# Shaping a nanobody interface on RsfS

A glutamate projecting from a helix of RsfS, the ribosomal silencing factor of Porphyromonas, marked the site studied here. Beside it lay a patch of nonpolar side chains, and a 124-residue nanobody was modelled against both.

Target sequence: MTTSTTTHERTEALVHSIVEGLRAKKGHAITILDLHRLHDRPTDYMIIAESNSPTGISTLEESVREVVEEQAGERPIRVHKGSGEWIAMDYVDAMVHLFTPELRTFYHLEQMWEDADMTRLEDEA

Starting nanobody: QVQLQESGGGLVQAGGSLRLSCAASGRSFSIYNMGWFRQAPGKEREFVATVSWLSGRTVYADFVKGRFTLSRDNAKNMVYLQMNSLKPEDTAVYYCGAANPLYSMRSVEYVDYWGQGTQVTVSS

Computed backbone of the complex, before any changes:
């Protein structure tokens, strides 16, 4: 990190590192919600991704944790592991939600945050 | 691998305008900070303007002083630099760059991919 990095740039580097961690272990359907326009937002960004199994979800969580610490020097302040088909990671300025596809459809996060600015990333390989 | 191709350069009289375009191709273009940089003869390449991959926030070099506007169209994989009120000192080769988001948006040293450049010449 350079000494001229602003808080805003630090948050965007965090989100970039999260995405790299997800892609490193074949996370797919990666969606970024920018919550800055929302009045009562719980965080600045939500990053949502899928894996087809609870093992895949756990692998994504580990990859995100490792890549984000290596690249951005950040650790999550909290990780919530539900049924193994959903993990939430709280980085304060960003939150990561990892789902199996079935559970992602059930929670409808993109619809719940319809006023957010959404970016859908293309899947890799 | 991101490939970048600039266009829109040319000869223009002082006070005139030019619009530079950068066409990007390759994987993961959407997660790079995209920017314009310039290099005049005998000088080092310098930062002009960069737009965030995530928020769309822009930063400009001080010498721009409101004369240039940077924009980005991820759907078309395009980045644009609208240059108005051009001065002879703006004469340079202008490069599109895909900058590493882990570093400052003003950085030249951490640009991962460069285009071939487009010449802008501003006559008095």
């Amino acid at each position: 990190m350079t000494t001229s990095t602003t808080t805003h740039e630090r948050t965007e580097a965090l989100v970039h590192s999260i995405v790299e961690g997800l892609r490193a272990k074949k996370g797919h359907a990666i969606t970024i919600l920018d919550l800055h326009r929302l009045h009562d937002r719980p965080t600045d960004y939500m990053i949502i991704a899928e894996s087809n199994s609870p093992t895949g979800i756990s692998t994504l969580e580990e990859s995100v944790r490792e890549v984000v610490e290596e690249q951005a020097g950040e650790r999550p302040i909290r990780v919530h592991k539900g049924s193994g088909e959903w993990i939430a990671m709280d980085y304060v300025d960003a939150m990561v939600h990892l789902f199996t596809p079935e559970l992602r459809t059930f929670y409808h996060l993109e619809q719940m945050w319809e006023d957010a600015d959404m970016t859908r990333l293309e899947d890799e390989a | 691998q991101v490939q970048l191709q600039e266009s829109g350069g040319g000869l223009v009289q002082a006070g005139g305008s030019l619009r530079l375009s950068c066409a990007a191709s390759g994987r993961s273009f959407s997660i790079y900070n995209m920017g314009w940089f310039r290099q005049a003869p005998g000088k080092e390449r310098e930062f002009v303007a960069t737009v965030s991959w995530l928020s769309g926030r822009t930063v400009y070099a001080d010498f721009v002083k409101g004369r240039f506007t940077l924009s980005r169209d991820n759907a078309k994989n395009m980045v644009y630099l609208q240059m108005n009120s051009l001065k002879p000192e703006d004469t340079a080769v202008y490069y599109c760059g895909a900058a590493n988001p882990l570093y400052s948006m003003r950085s030249v040293e951490y640009v991962d991919y460069w285009g071939q450049g487009t010449q802008v010449t501003v006559s008095s």

All structures and binding effects here were computed, and would need experiments to confirm them.

Initially, Ser52 and Ser55 in the binder's CDR2 loop hydrogen-bonded to that glutamate, target Glu12, while binder Trp53 and Leu54 covered the nonpolar patch. CDR1 lay by target His16, and CDR3 reached toward the target's N-terminus. Each variant was made by mutating the incumbent, the best binder so far.

## The nonpolar patch and the N-terminal edge

The Trp53Ala/Ser55Ile variant was predicted to bind worse than the starting design. Binder Trp53 had rested against target Val15, His16 and Ile32, and Ser55 had bonded to target Glu12. No reliable pose emerged for the variant. Losing either the large ring or the hydroxyl could have been responsible.

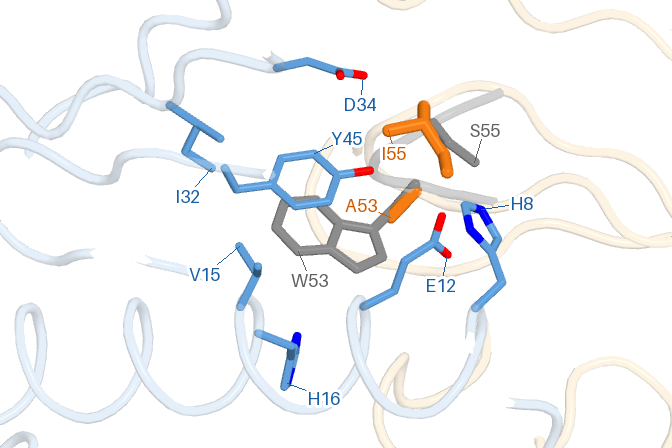
Trp53Ala and Ser55Ile laid onto the earlier pose, with old side chains gray, new ones orange and target residues, including Glu12, Val15, His16 and Ile32, blue. Dashes in these pictures mark polar contacts in a single prediction; the description keeps to bonds found in a majority of the models.

Following Tyr103Lys and Ser104Lys in CDR3, the binder was expected to hold the target less tightly. Tyr103 had leaned on target Thr2, while Ser104 had only grazed target Thr2, Ser4 and Glu9. Lysines might have seemed suited to the nearby glutamate, but the variant could not be placed with confidence, and the starting design stayed.

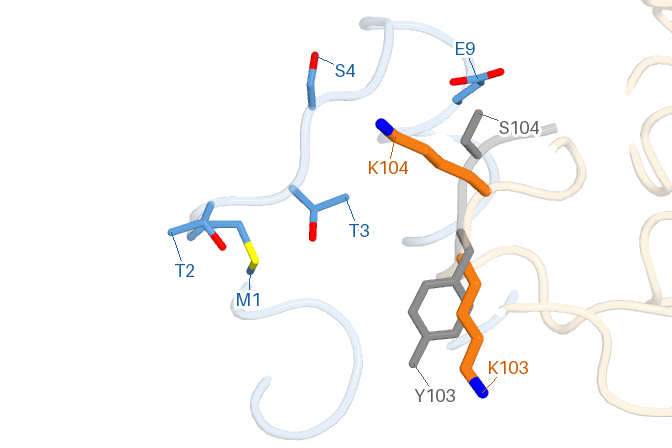
Tyr103Lys and Ser104Lys near target Thr2, Ser4 and Glu9.

## The CDR1 flank and neighbouring loops

The Ile31Leu/Arg57Leu variant was predicted to bind more avidly, and became the incumbent. In CDR1, Leu31 kept the backbone hydrogen bond to target His16 and the contact with target Leu121, but its packing shifted from target His16 to Arg23. In CDR2, Leu57 lay against target His8, as the arginine had.

Binder Leu54 and Ser55 also gained backbone hydrogen bonds to target Glu12, while binder Ser28 lost its bond to target Glu124. CDR2 may have settled better around the glutamate, though neither mutation could be credited alone.

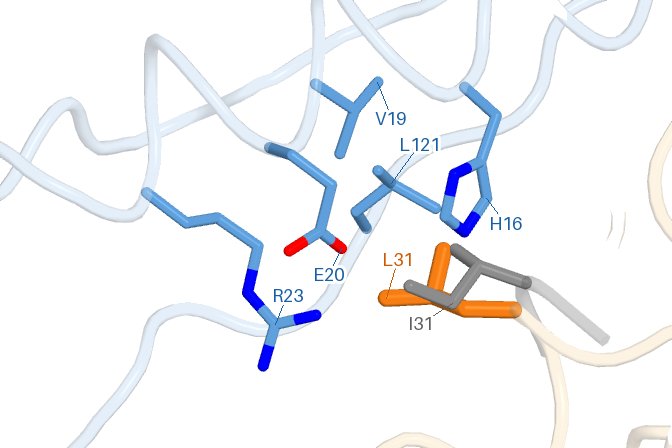
Ile31Leu among target His16, Arg23 and Leu121.

With Leu31Arg and Ser104Tyr on the binder, computed affinity fell far below the incumbent's, and no dependable pose was found. Leu31 had touched target Arg23 and Leu121, so an arginine there may have met charge repulsion. Tyrosine also added bulk where Ser104 had merely brushed target Ser4 and Glu9.

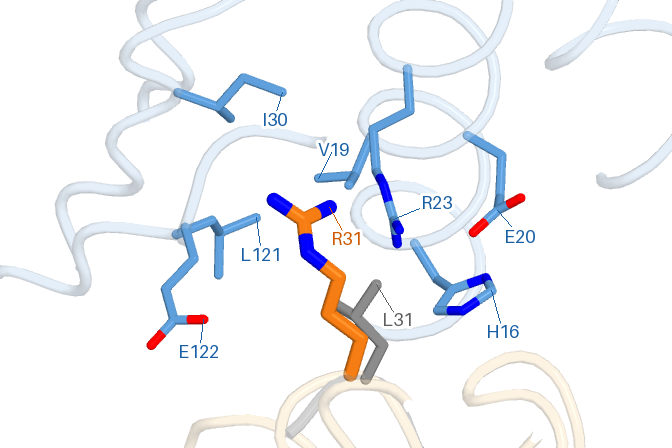
Leu31Arg laid onto the earlier pose, near target His16, Glu20, Arg23 and Leu121.

The Arg106Leu variant was predicted to bind far worse, and its placement was uncertain. Arg106, in CDR3, had made no persistent target contact, so the contacts did not explain the loss. Its charge or its influence on loop shape may have mattered.

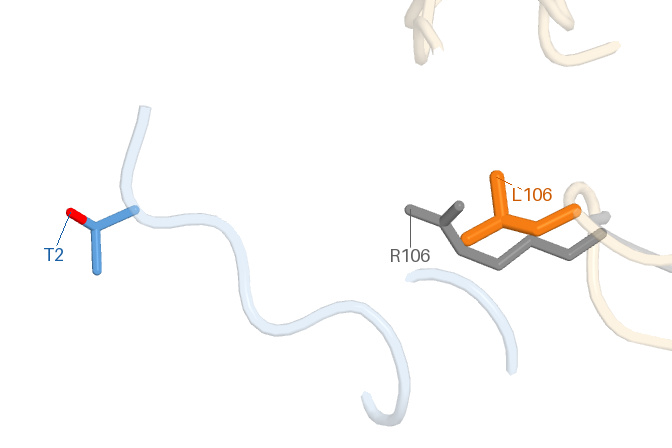
Arg106Leu near target Thr2.

Following Ser28Thr and Arg106Tyr, the binder was expected to bind much less tightly, again without a trustworthy pose. Ser28 had hydrogen-bonded to target Arg23 in the incumbent, and threonine retained a hydroxyl. The preceding variant made removal of binder Arg106 the likelier cause.

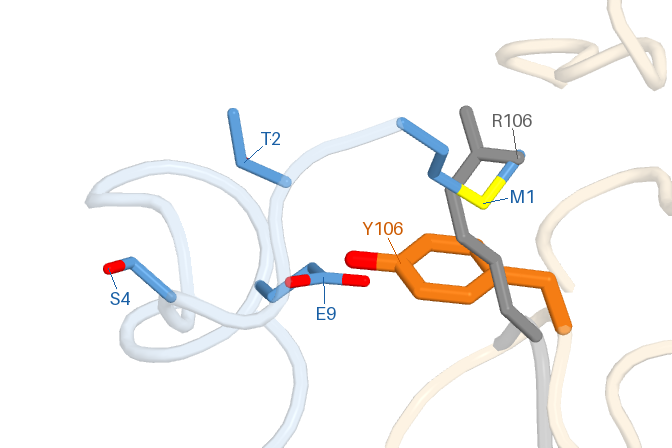
Arg106Tyr near target Thr2, Ser4 and Glu9.

The Arg27Val/Leu31Tyr variant was predicted to bind less avidly than the incumbent. Val27 gave up the arginine's contact with target Ala125. Tyr31 spread across target His16, Val19, Glu20 and Arg23 and hydrogen-bonded to that glutamate, but lacked leucine's backbone bond to target His16.

Elsewhere, binder Arg106 gained a salt bridge to target Glu9, while binder Ser28, Leu57 and Met105 lost interactions with target Arg23, His8 and Glu9, respectively. The larger ring may have won local contacts at the expense of the overall fit.

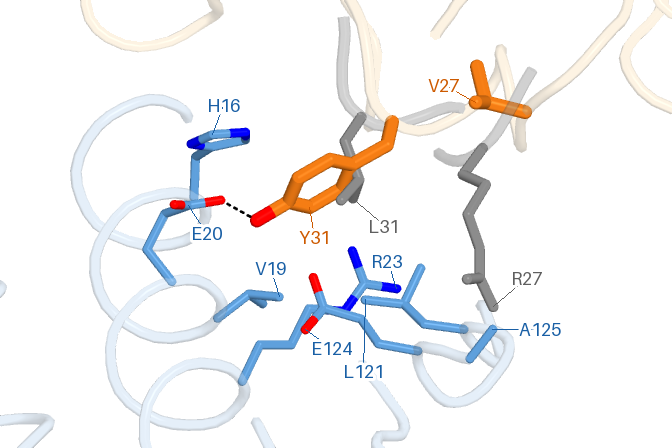
Arg27Val and Leu31Tyr with target His16, Glu20, Arg23 and Ala125.

## The CDR2 core and its margins

With Leu54Arg and Leu102Tyr, computed affinity dropped sharply, and the binder had no well-defined position. Leu54 had nestled among target Glu12, Val15, Ile32 and Tyr45, and Leu102 had met target Gln71. Burying a charge in the largely nonpolar pocket was a plausible cost, although the tyrosine could have contributed.

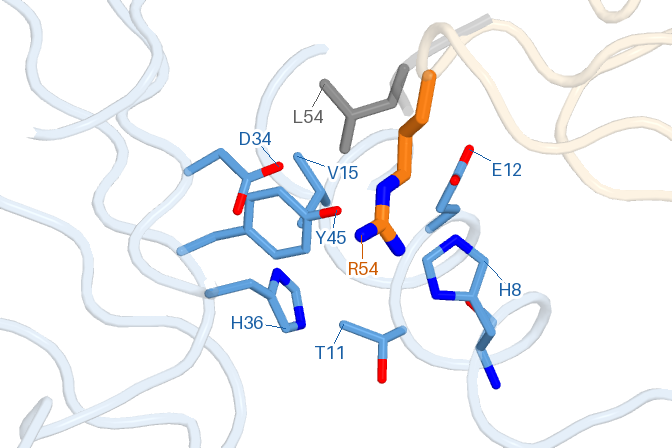
Leu54Arg laid onto the earlier pose, near target Glu12, Val15 and Tyr45.

The Ser28Asp/Ser104Asn variant was predicted to bind about as well as the incumbent, and was not kept. Asp28 turned a hydrogen bond with target Arg23 into a salt bridge. Asn104 replaced serine's glancing contacts with packing against target Thr3 and Thr5 and a bond to the backbone of target Ser4. Binder Arg106 paired with target Glu9 as binder Met105 lost its backbone bond there. Exposed polar groups must shed water to pair, which may have offset the gains.

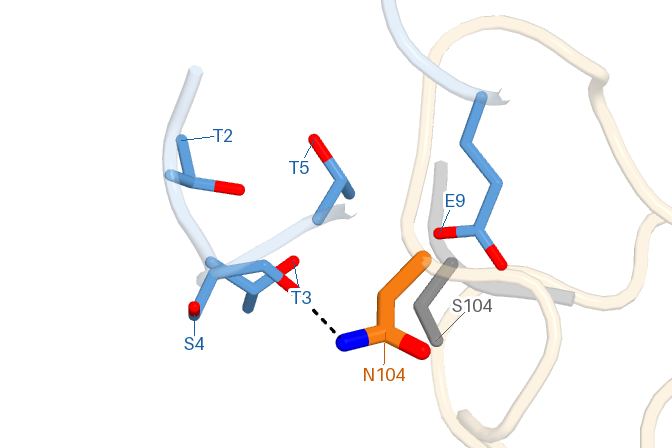
Ser104Asn beside target Thr3, Ser4 and Thr5.

Following Trp53Phe alone, the binder was expected to bind far less tightly, and no convincing pose remained. Tryptophan had covered target Val15, His16 and Ile32. Phenylalanine is smaller and lacks the indole NH, so aromatic character by itself appeared insufficient.

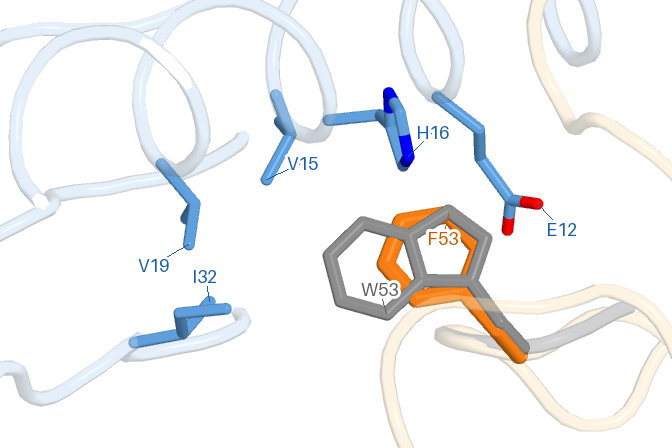
Trp53Phe against target Glu12, Val15, His16 and Ile32.

## CDR3, CDR2 and the helix glutamates

The Met105Pro/Ser107Glu variant was predicted to bind more avidly, and both mutations were carried forward. Pro105 still lay against target Glu9 but, having no backbone NH, lost methionine's hydrogen bond to it. Binder position 107 made no lasting contact before or after.

Binder Arg106 gained a salt bridge to target Glu9, while binder Leu54 lost its backbone bond to target Glu12. That bridge had also appeared in unimproved variants, so another effect, perhaps stiffening of the loop by proline, probably contributed.

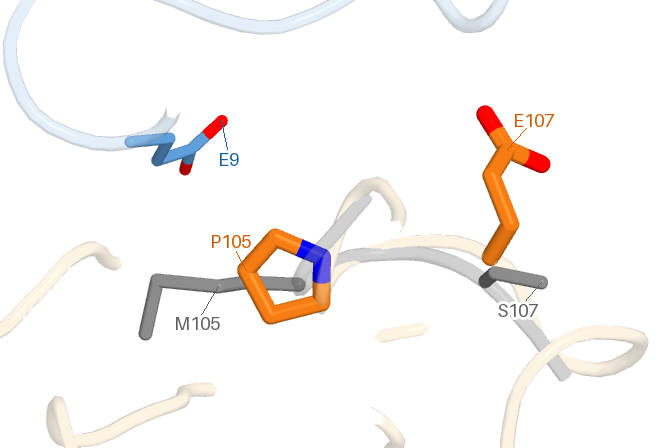
Met105Pro and Ser107Glu with target Glu9.

With Leu102Arg, computed affinity rose, giving a new incumbent. Arginine rested on target Gln71 as leucine had. In CDR2, Trp53 gained a hydrogen bond to the backbone of target Glu12, and the Leu54 backbone regained its bond to that residue. A positive charge may have suited this acidic surface, although Arg102 showed no salt bridge.

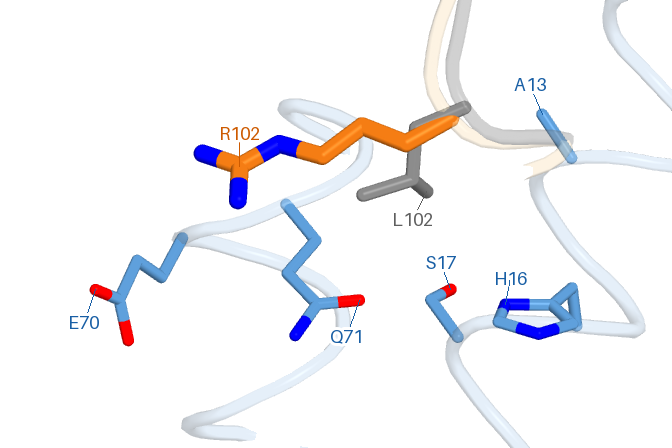
Leu102Arg near target His16, Glu70 and Gln71.

The Ser28Pro/Ser52Arg variant was predicted to bind far worse. Pro28 lost the hydrogen bond to target Arg23 and scarcely reached it. Arg52 exchanged serine's bond to target Glu12 for salt bridges with target Glu9 and Glu12. However, binder Trp53 lost its bond to the target backbone, and binder Ser55 and Leu57 lost their hold on target His8. The long side chain may have displaced CDR2 despite its complementary charge.

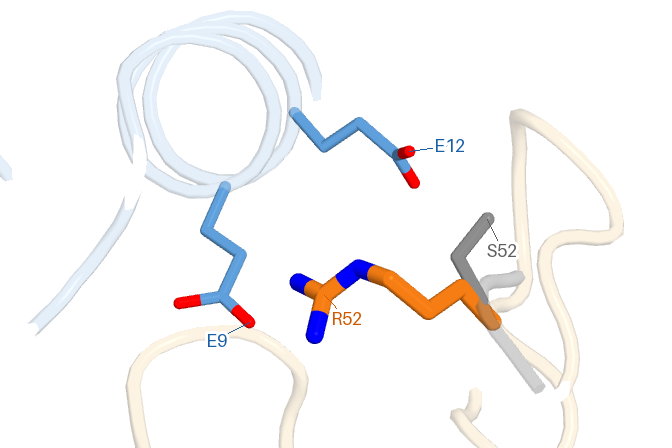
Ser52Arg with target Glu9 and Glu12.

Following Leu54Lys and Ser55Gly, modelled binding was much weaker, with no reliable pose. Lysine put a charge where leucine had fitted against target Val15, Ile32 and Tyr45. Glycine removed the hydroxyl that had bonded to target His8 and Glu12. Either change could have undermined CDR2.

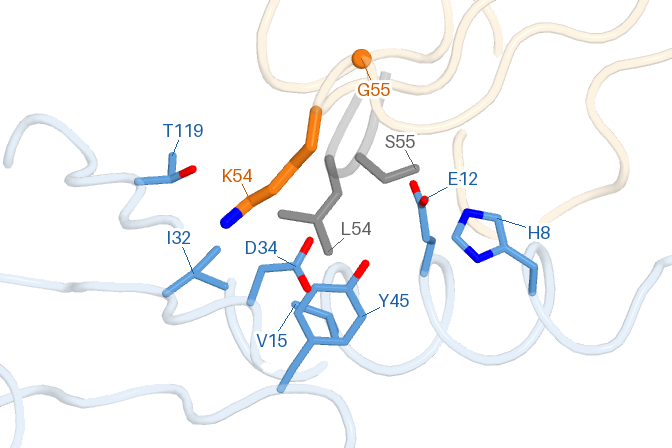
Leu54Lys and Ser55Gly laid onto the earlier pose, near target His8, Glu12, Ile32 and Tyr45.

The Arg102Thr/Arg106Lys variant was predicted to bind far less avidly than the incumbent. Thr102 still touched target Gln71, but Lys106 kept neither arginine's salt bridge to target Glu9 nor its bond to the backbone of target Ser4. Binder Trp53 and Leu54 also lost hydrogen bonds to target Glu12. Charge alone seemed unable to preserve the contacts at position 106, though the two mutations were not separated.

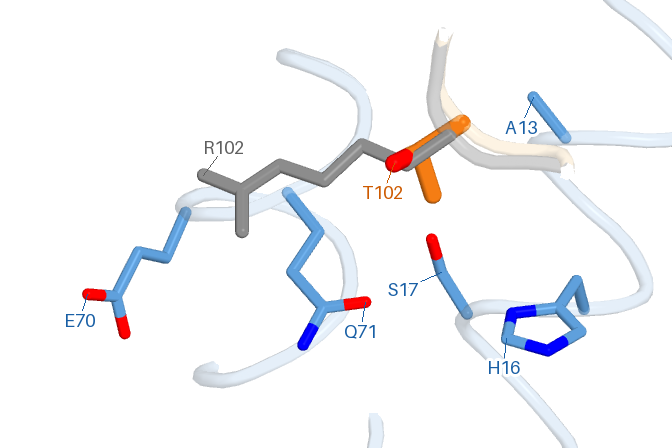
Arg102Thr near target His16, Glu70 and Gln71.

With Ser104Asn and Tyr110Asn, computed affinity increased, and both were retained. Where serine had only skimmed target Thr5, Asn104 settled against it and hydrogen-bonded to the backbone of target Thr3. Binder position 110 had no stable contact in either form, and binder Pro105 lost its packing against target Glu9. The new bond was a plausible benefit, but Ser104Asn had brought no net gain alongside Ser28Asp, so the credit remained uncertain.

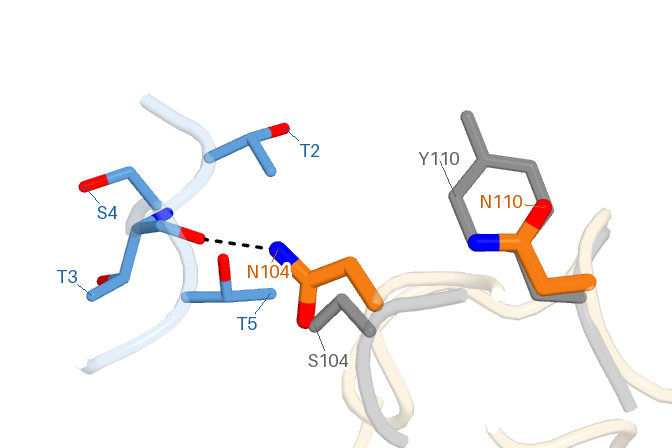
Ser104Asn and Tyr110Asn with target Thr2, Thr3, Ser4 and Thr5.

## The whole interface

This last incumbent was the best design, predicted to bind far better than the start. It carried Ile31Leu, Arg57Leu, Leu102Arg, Ser104Asn, Met105Pro, Ser107Glu and Tyr110Asn.

Final nanobody: QVQLQESGGGLVQAGGSLRLSCAASGRSFSLYNMGWFRQAPGKEREFVATVSWLSGLTVYADFVKGRFTLSRDNAKNMVYLQMNSLKPEDTAVYYCGAANPRYNPREVENVDYWGQGTQVTVSS

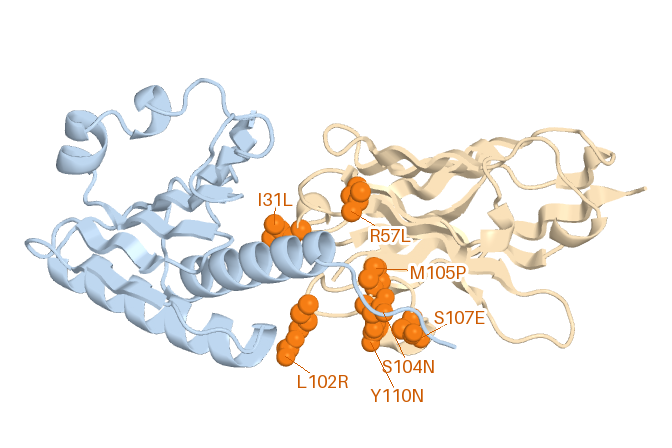
The final complex, with the target pale blue, the binder pale orange and side chains that differ from the start as orange spheres.

The predictions favored a closely fitted CDR2, with small hydroxyl side chains at binder positions 52 and 55 around target Glu12. They also favored tryptophan at 53 and leucine at 54 over target Val15 and Ile32. On the flanks, the preferred binder set Leu57 against target His8, and Ser28 and Leu31 against target Arg23.

In CDR3, they favored arginine at 102 beside target Gln71 and at 106 opposite target Glu9. Binder Asn104, Pro105 and Glu107 completed the loop by the target's N-terminus, although each was tested only with another mutation.

The changes to avoid, on these predictions, were shrinking binder Trp53 and replacing binder Arg106. Paired mutations also argued against positive charge at binder position 54, arginine at 52, and arginine or tyrosine at 31. Extra salt bridges did not secure better predicted binding when the surrounding fit was lost.